# Shaping a nanobody against a DUF4279 protein

The surface this nanobody covers on the DUF4279 domain-containing protein of *Actinokineospora alba* is made of β-strands and neighbouring loops. The strands display tyrosines and valines among charged side chains, while the loops mix arginines with prolines and other hydrophobic residues.

Target sequence: MPTVRIRQYVYLGLVSRQVSAAEVTARLGVEPDRVRVRGARSTRPPIPVFHAWEVVCDEPRLRVDEQLARVVHRLTPHHAEIVALARELRSADPQHGGAVMRVVRYLAAEDGAEEELSSPDARLQKLPGQHHLLSWTVDREVLEFLSAVEATLDVDEYG

Starting nanobody: QVQLVETGGGLVQPGGSLRLSCAASGFNFRKHIVGWARQVPGKGLEWVSYIDIVGEAYYQDSVKGRFTISRDNAKSTVYLQMNSLKPEDTAVYYCATYNEFLPPEDGFASWGQGTQVTVSS

Co-folded model of the target and the binder:
């Protein structure tokens, strides 16, 4: 039976085909954790398709809701600037530009966290598929932030 | 679980046509670059065509004008219409995906099992 091993991370991305991550950094005064450069892997077609400026939480052993809170709290001091820029990027490209919050989960990763629960009682045993990182919520503070920046919440799960 | 299932391969005479389909499941199809690669006997794997998340299609020079890629995000399906087929198009054709929204180390493609296309008299 496969062991549940979870690797997960979240990030807030500001995405554009026109505005580079360097320009986003200059306008916000916030250094990103990662960037994407349109066309850096292939120019025909452009892969990536978009420039992206990303703030990431990948702290191991955190639930997704804890990771989301870390990203939002890091960005909160810059709230007004992020809202204005995200709306500008979306206005310039309504179908694809703007803000996105992504949750990525690998539920059977070799480098993933195993269930950490231990029991002082030998009669208690882990159940197949049980894992404390499986559940998560989207707290009101995160929902309010996402609404203000007009972000989608995109979740990718891999088994 | 990510699954890609290719259909539509077969035996066809030179100058003929085939339409390949790839049904995808287990991921958010509309967020992926999707397309086709082929394994030509005695050669490595080569990209044939792909269509990005904004709907732009790209083609290898040797198939441009003969092949047409399209996607239907509502059905999570990518198609390859292959016209004016030539013996050098003989290959196993694989459907593949790439999620450009993930970090480069995490966003690389998944592949299907492949479908054989044989162009022969």
């Amino acid at each position: 039976m496969p062991t549940v091993r979870i690797r997960q991370y979240v990030y807030l991305g500001l995405v554009s085909r026109q505005v580079s991550a360097a320009e986003v950094t200059a306008r916000l005064g916030v250094e990103p954790d990662r960037v994407r450069v349109r066309g850096a892997r292939s120019t025909r077609p452009p892969i990536p398709v978009f420039h992206a400026w990303e703030v990431v939480c990948d702290e191991p052993r955190l639930r997704v809701d804890e990771q989301l809170a870390r990203v939002v709290h890091r960005l909160t001091p810059h709230h007004a600037e992020i809202v204005a820029l995200a709306r500008e990027l979306r206005s310039a490209d309504p179908q694809h530009g703007g803000a996105v919050m992504r949750v990525v989960r690998y539920l059977a990763a070799e480098d993933g966290a195993e269930e950490e629960l231990s029991s002082p009682d030998a009669r208690l045993q882990k159940l197949p598929g049980q894992h404390h990182l499986l559940s998560w919520t989207v707290d009101r503070e995160v929902l309010e932030f996402l609404s203000a920046v007009e972000a989608t919440l995109d979740v990718d799960e891999y088994g | 679980q990510v699954q890609l299932v290719e259909t539509g391969g077969g035996l066809v005479q030179p100058g003929g046509s085939l339409r390949l389909s790839c049904a995808a499941s287990g991921f958010n199809f509309r967020k992926h670059i999707v397309g086709w690669a082929r394994q030509v006997p005695g050669k490595g794997l080569e990209w044939v065509s792909y269509i990005d998340i904004v709907g732009e299609a790209y083609y290898q020079d040797s198939v441009k004008g003969r092949f047409t890629i399209s996607r239907d995000n509502a059905k999570s399906t990518v198609y390859l219409q292959m016209n004016s087929l030539k013996p050098e198009d003989t290959a196993v054709y694989y459907c593949a995906t790439y999620n450009e929204f993930l970090p480069p180390e995490d966003g690389f493609a998944s592949w299907g099992q492949g479908t054989q296309v044989t162009v022969s008299s």

All structures and changes in binding described here come from computation, not measurement. Numbering runs sequentially along each chain and follows no antibody scheme. Every substitution is in the nanobody, and each variant is compared with the reference, the best design so far. The first reference is the starting nanobody, which cannot be placed reliably on the target.

## Variant 1

Changing proline 103 to leucine and glycine 107 to asparagine, both in CDR3, is predicted to strengthen binding. A defined complex emerges, with Leu103 against target Tyr9 and Arg34, and Asn107 grazing target Arg41. Leu103 also forms a backbone hydrogen bond to Tyr9. Proline lacks an amide hydrogen, so its removal may favor this pairing, although neither substitution is tested alone. Both are kept.

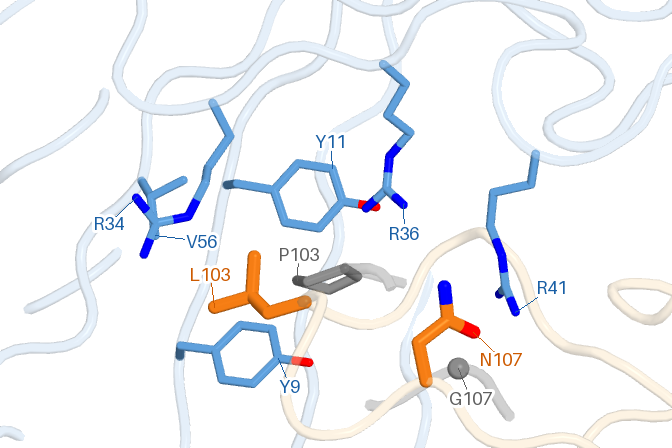
Proline 103 to leucine and glycine 107 to asparagine, with old side chains gray, new ones orange, and target residues including Tyr9, Arg34 and Arg41 blue. The close-ups each come from a single predicted structure, whose polar contacts are dashed; the text follows the consensus of the predictions, so the two can differ.

## Variant 2

The predicted effect of aspartate 52 to asparagine in CDR2, with phenylalanine 101 to tryptophan and leucine 102 to glutamine in CDR3, is negative. In the reference, Asp52 skims target Val49, Phe101 rests on target Phe50 and Arg102, and Leu102 covers target Val104. The variant has no dependable placement, so crowding at 101 and lost hydrophobic contact at 102 are only possibilities. The reference stands.

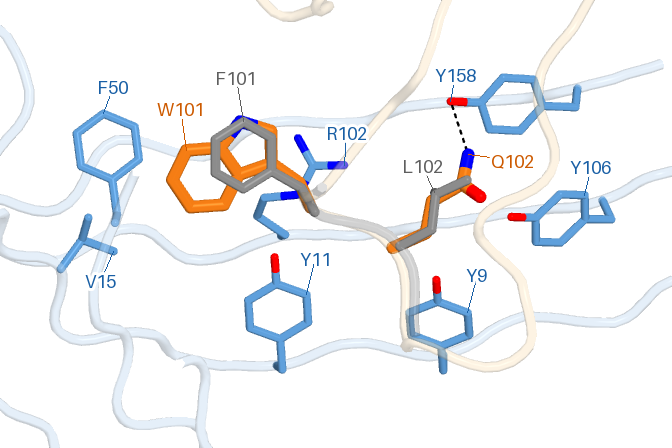
Phenylalanine 101 to tryptophan and leucine 102 to glutamine, with target Tyr11, Phe50, Arg102 and Tyr158.

## Variant 3

Pairing isoleucine 53 to alanine in CDR2 with phenylalanine 101 to tryptophan is inferior by the score. Both original side chains touch target Phe50. Shrinking one and enlarging the other may spoil their shared fit, but the modelled complex is too uncertain to show this. Neither is kept.

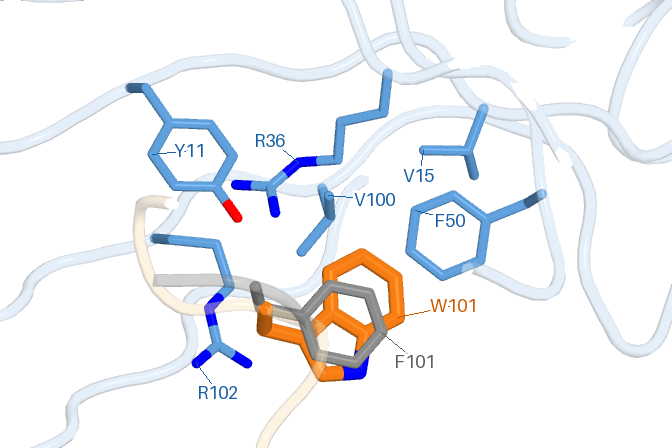
Phenylalanine 101 to tryptophan, with target Tyr11, Arg36, Phe50 and Arg102.

## Variant 4

Lysine 31 to arginine in CDR1, together with phenylalanine 101 to isoleucine, is predicted to weaken binding. Lys31 forms salt bridges with target Asp154 and Asp156, close to the like charge of target Arg102. Arginine may fit that space less well, and isoleucine removes the ring at 101. Again the nanobody cannot be positioned with confidence, and the reference stays.

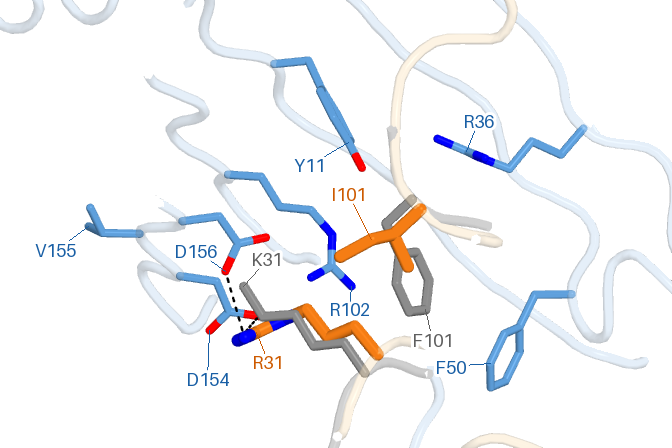
Lysine 31 to arginine and phenylalanine 101 to isoleucine, with target Phe50, Arg102, Asp154 and Asp156.

## Variant 5

With phenylalanine 27 to aspartate in CDR1 and alanine 109 to isoleucine in CDR3, the predicted effect is positive. Neither old residue has a steady contact, and the new ones only brush target Tyr158 and Arg41, respectively. The benefit may be indirect: binder Glu100 gains packing and a salt bridge with target Arg36, and Leu103 reaches target Val56, although binder residues 101 and 102 lose backbone hydrogen bonds to Arg36. This becomes the reference.

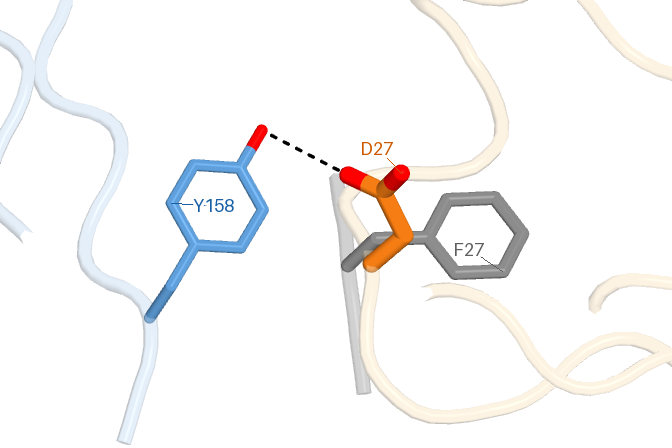
Phenylalanine 27 to aspartate, with target Tyr158.

## Variant 6

Asparagine 28 to serine and histidine 32 to tyrosine in CDR1, plus alanine 57 to threonine in CDR2, leave predicted binding about the same. Serine preserves asparagine's hydrogen bond to target Asp156, Tyr32 adds only a glancing contact with target Tyr158, and position 57 stays out of steady contact. The reference is unchanged.

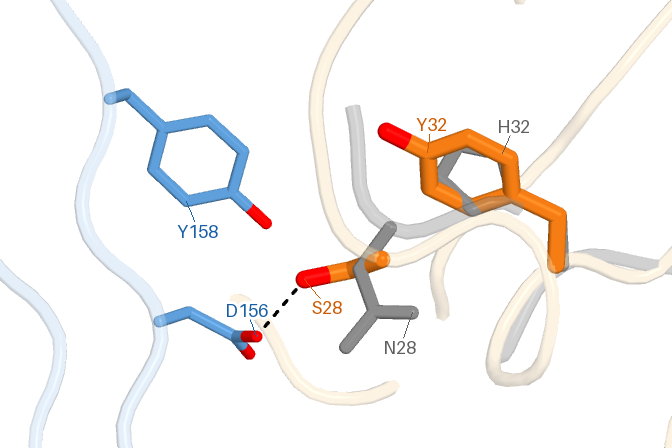
Asparagine 28 to serine and histidine 32 to tyrosine, with target Asp156 and Tyr158.

## Variant 7

Combining asparagine 28 to lysine with aspartate 106 to tryptophan in CDR3 is predicted to weaken binding greatly. Binder Asp106 makes a salt bridge with target Arg7 and a hydrogen bond to target Tyr106. Tryptophan lies against both but supplies neither bond. That loss plausibly outweighs the new salt bridge from Lys28 to target Asp156, and the pair is dropped.

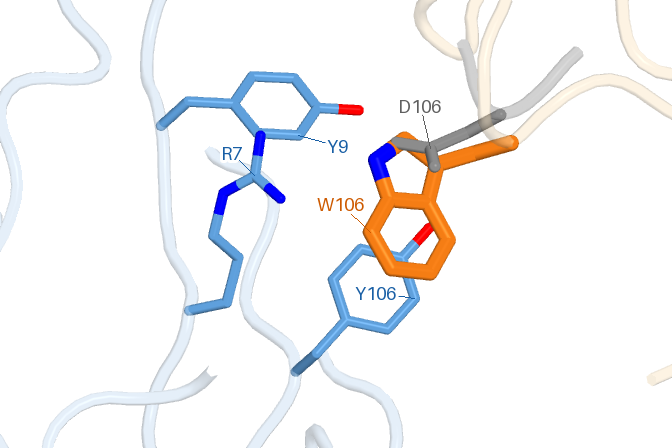
Aspartate 106 to tryptophan, with target Arg7, Tyr9 and Tyr106.

## Variant 8

A variant carrying aspartate 27 to glutamine, aspartate 52 to methionine and, in CDR3, glutamate 100 to tyrosine is inferior by the score. Glu100 pairs with target Arg36 and accepts hydrogen bonds from the backbone of target Val49 and Phe50. Tyrosine packs there without these side-chain bonds. Added packing by Gln27 on target Tyr158, and by Met52 on target Val49 and Phe50, apparently cannot compensate. The reference holds.

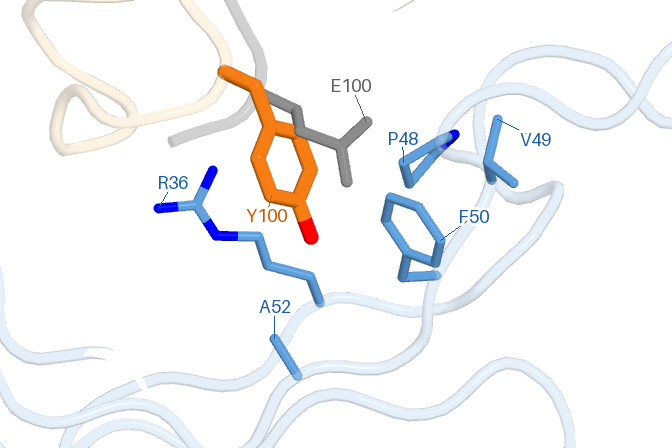
Glutamate 100 to tyrosine, with target Arg36, Pro48, Val49 and Phe50.

## Variant 9

Tyrosine 58 to arginine in CDR2 and leucine 103 to isoleucine have a negative predicted effect. The Tyr58 ring lies on target Pro45 and Pro46, whereas arginine finds no lasting partner. Ile103 keeps the backbone bond to target Tyr9 but trades target Tyr11 and Val56 for Arg34, perhaps because it branches nearer the backbone. Salt bridges to target Arg34 and Arg44 also disappear. Neither substitution is retained.

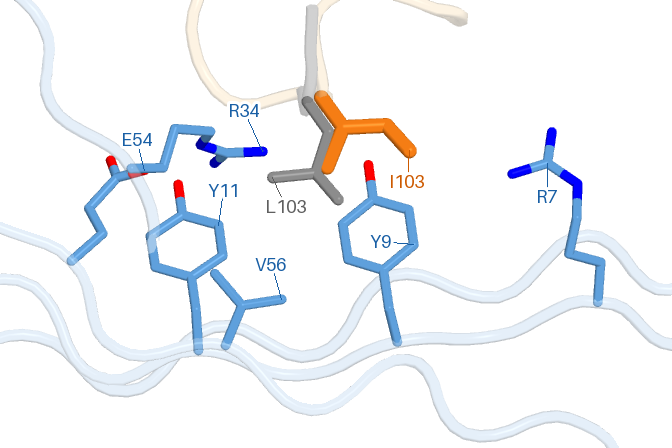
Leucine 103 to isoleucine, with target Tyr9, Tyr11, Arg34 and Val56.

## Variant 10

Changing valine 54 to glutamine in CDR2 and glutamate 100 to tryptophan is far inferior by the score. Like tyrosine, tryptophan offers packing but cannot reproduce the carboxylate's bonds to target Arg36 and the loop backbone. Gln54 keeps valine's contact with target His96 but loses target Arg17. Either substitution could contribute, and both are discarded.

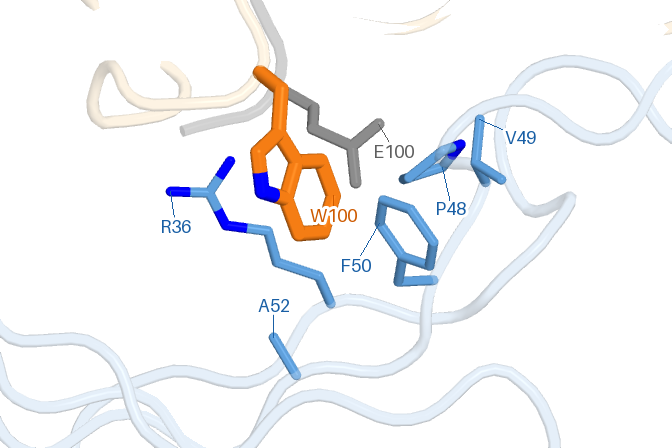
Glutamate 100 to tryptophan, with target Arg36, Pro48, Phe50 and Ala52.

## Variant 11

The predicted effect of leucine 102 to phenylalanine with leucine 103 to tryptophan is strongly negative. Phe102 gains a backbone hydrogen bond to target Arg36 but leaves target Val104. Trp103 loses both the contact with target Tyr11 and the backbone bond to target Tyr9. The larger rings probably keep this segment from settling against the strands, and the leucines stay.

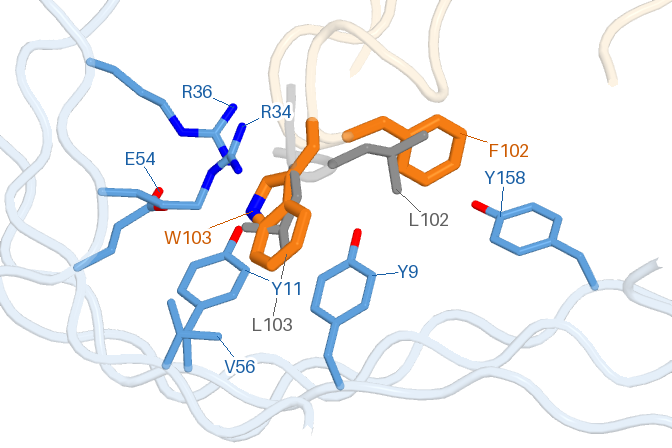
Leucine 102 to phenylalanine and leucine 103 to tryptophan, with target Tyr9, Tyr11, Arg36 and Tyr158.

## Variant 12

Together, asparagine 28 to serine, aspartate 52 to asparagine and, in CDR3, glutamate 105 to proline are predicted to strengthen binding. Ser28 maintains the bond to target Asp156, and neutral Asn52 settles on the hydrophobic target Val49, which aspartate hardly reaches. Pro105 gives up a salt bridge with target Arg34 but removes a negative charge near target Asp58 and may stiffen the loop. Although contacts with target Arg44 and Pro46 lapse elsewhere, all three substitutions enter the reference.

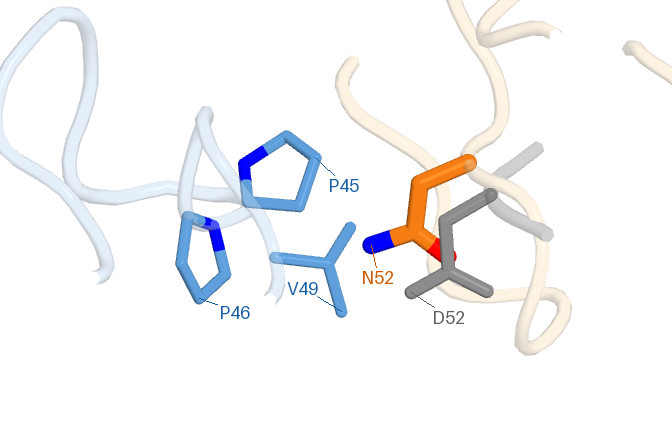
Aspartate 52 to asparagine, with target Pro45, Pro46 and Val49.

## Variant 13

Alanine 57 to threonine, with tyrosine 98 to phenylalanine in CDR3, is superior by the score. Phe98 loses the hydroxyl's hydrogen bond to target Arg41 but still lies against that residue and target Ile47. Binder Trp47, in the framework, now meets target Pro45 and Ile47, and Lys31 packs against target Asp156. Thr57 has no steady contact, so the gain may reflect closer seating overall. Both are carried forward.

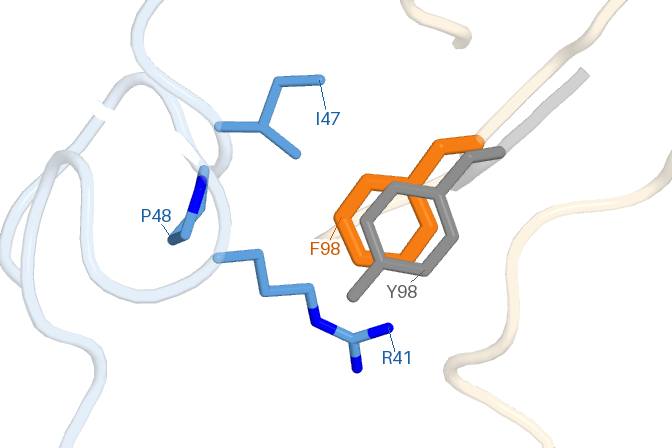
Tyrosine 98 to phenylalanine, with target Arg41, Ile47 and Pro48.

## Variant 14

Valine 54 to tyrosine and glutamate 56 to aspartate in CDR2, with phenylalanine 98 to tyrosine, are predicted to weaken binding sharply. Target Arg17 loses both its packing with Val54 and its salt bridge with Glu56, presumably because aspartate is too short. Tyr98 regains its bond to target Arg41, but other contacts with target Pro46 and Ile47 are lost. The reference remains.

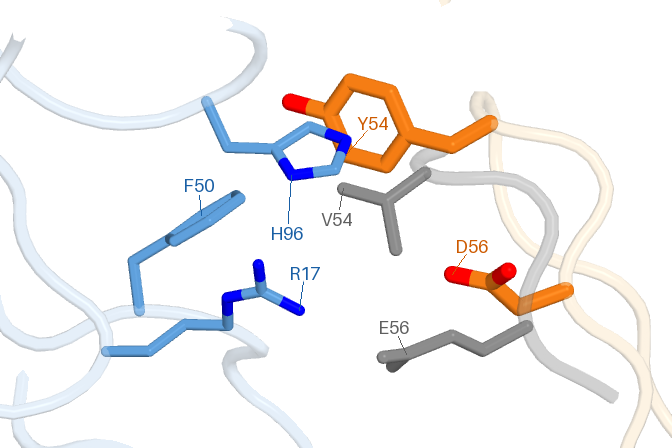
Valine 54 to tyrosine and glutamate 56 to aspartate, with target Arg17, Phe50 and His96.

## Variant 15

For isoleucine 33 to leucine in CDR1 and phenylalanine 101 to leucine, the predicted effect is negative. Leu33 holds target Ile47 but loses Val49, while Leu101 holds target Arg102 but loses Arg36 and Phe50. Hydrophobic character alone seems insufficient without matching shape and reach. The pair is set aside.

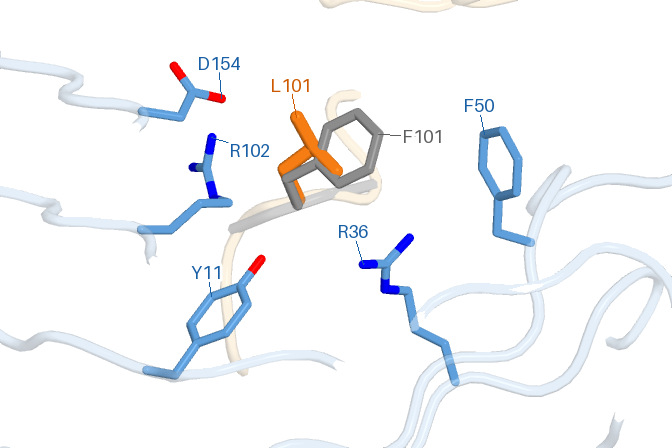
Phenylalanine 101 to leucine, with target Arg36, Phe50 and Arg102.

## Variant 16

Isoleucine 33 to valine, phenylalanine 101 to tyrosine and leucine 103 to isoleucine make a variant that is much inferior by the score. Each looks conservative, yet Val33 misses target Val49, Tyr101 misses target Arg36 and Phe50, and Ile103 loses target Tyr11, Val56 and the backbone bond to Tyr9. New CDR2 hydrogen bonds to the target loop apparently fall short, and the reference stands.

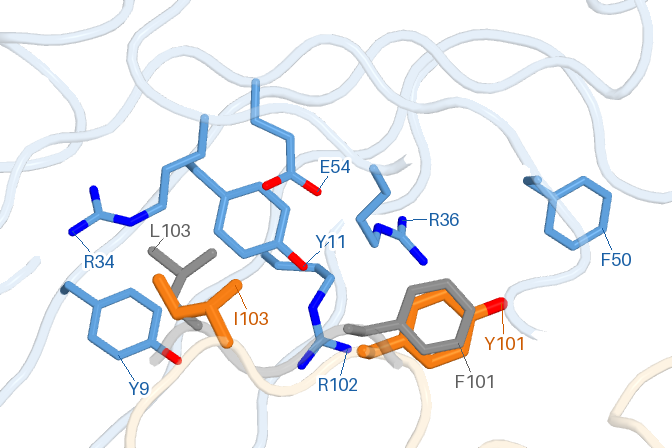
Phenylalanine 101 to tyrosine and leucine 103 to isoleucine, with target Tyr9, Tyr11, Arg36 and Phe50.

## Variant 17

Serine 28 to arginine with valine 54 to histidine has a large negative predicted effect. Arg28 gains a salt bridge with target Asp156 and a hydrogen bond to the backbone of target Val155. However, His54 leaves target Arg17 and Phe50, and binder Ile33 loses target Ile47 and Val49. The lost packing appears to matter more than the added polar bonds, and neither substitution is kept.

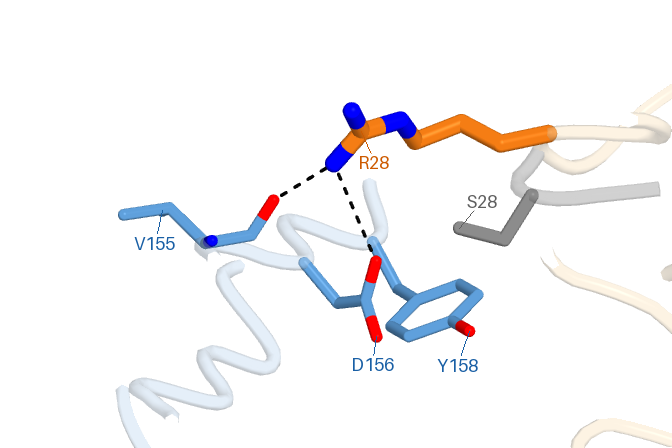
Serine 28 to arginine, with target Val155, Asp156 and Tyr158.

## The resulting design and the target's preferences

Variant 13 is the best design overall, combining the substitutions of variants 1, 5, 12 and 13. It is far superior to the start by the score, and its interface is modelled with confidence.

Final nanobody: QVQLVETGGGLVQPGGSLRLSCAASGDSFRKHIVGWARQVPGKGLEWVSYINIVGETYYQDSVKGRFTISRDNAKSTVYLQMNSLKPEDTAVYYCATFNEFLLPPDNFISWGQGTQVTVSS

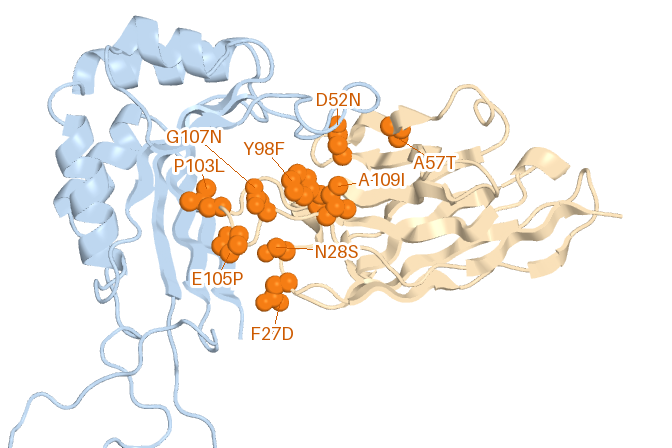
The whole final complex, with the target pale blue, the binder pale orange, and side chains that differ from the start as orange spheres.

The predictions favor a CDR3 whose backbone hydrogen-bonds to target Tyr9, Tyr11 and Arg36, with phenylalanine at 101 and leucines at 102 and 103 supplying the packing. Acidic side chains flank this core: Glu100 links target Arg36 to the neighbouring loop, and Asp106 engages target Arg7 and Tyr106.

Against the target loop from Pro45 to Phe50, they favor aliphatic binder residues at 33, 53 and 54, aromatic ones at 47, 50, 58 and 98, and neutral asparagine at 52. At the edges, binder Glu56 complements target Arg17, while binder Lys31 and a small polar residue at 28 meet the acidic patch of target Asp154 and Asp156.

Because the substitutions come in groups, these preferences are inferences. The predictions argue against replacing the carboxylates at 100 and 106 with aromatic rings, enlarging Val54, or reshaping residues 101 to 103, even conservatively. An added salt bridge is not expected to help when it comes at the cost of this established fit.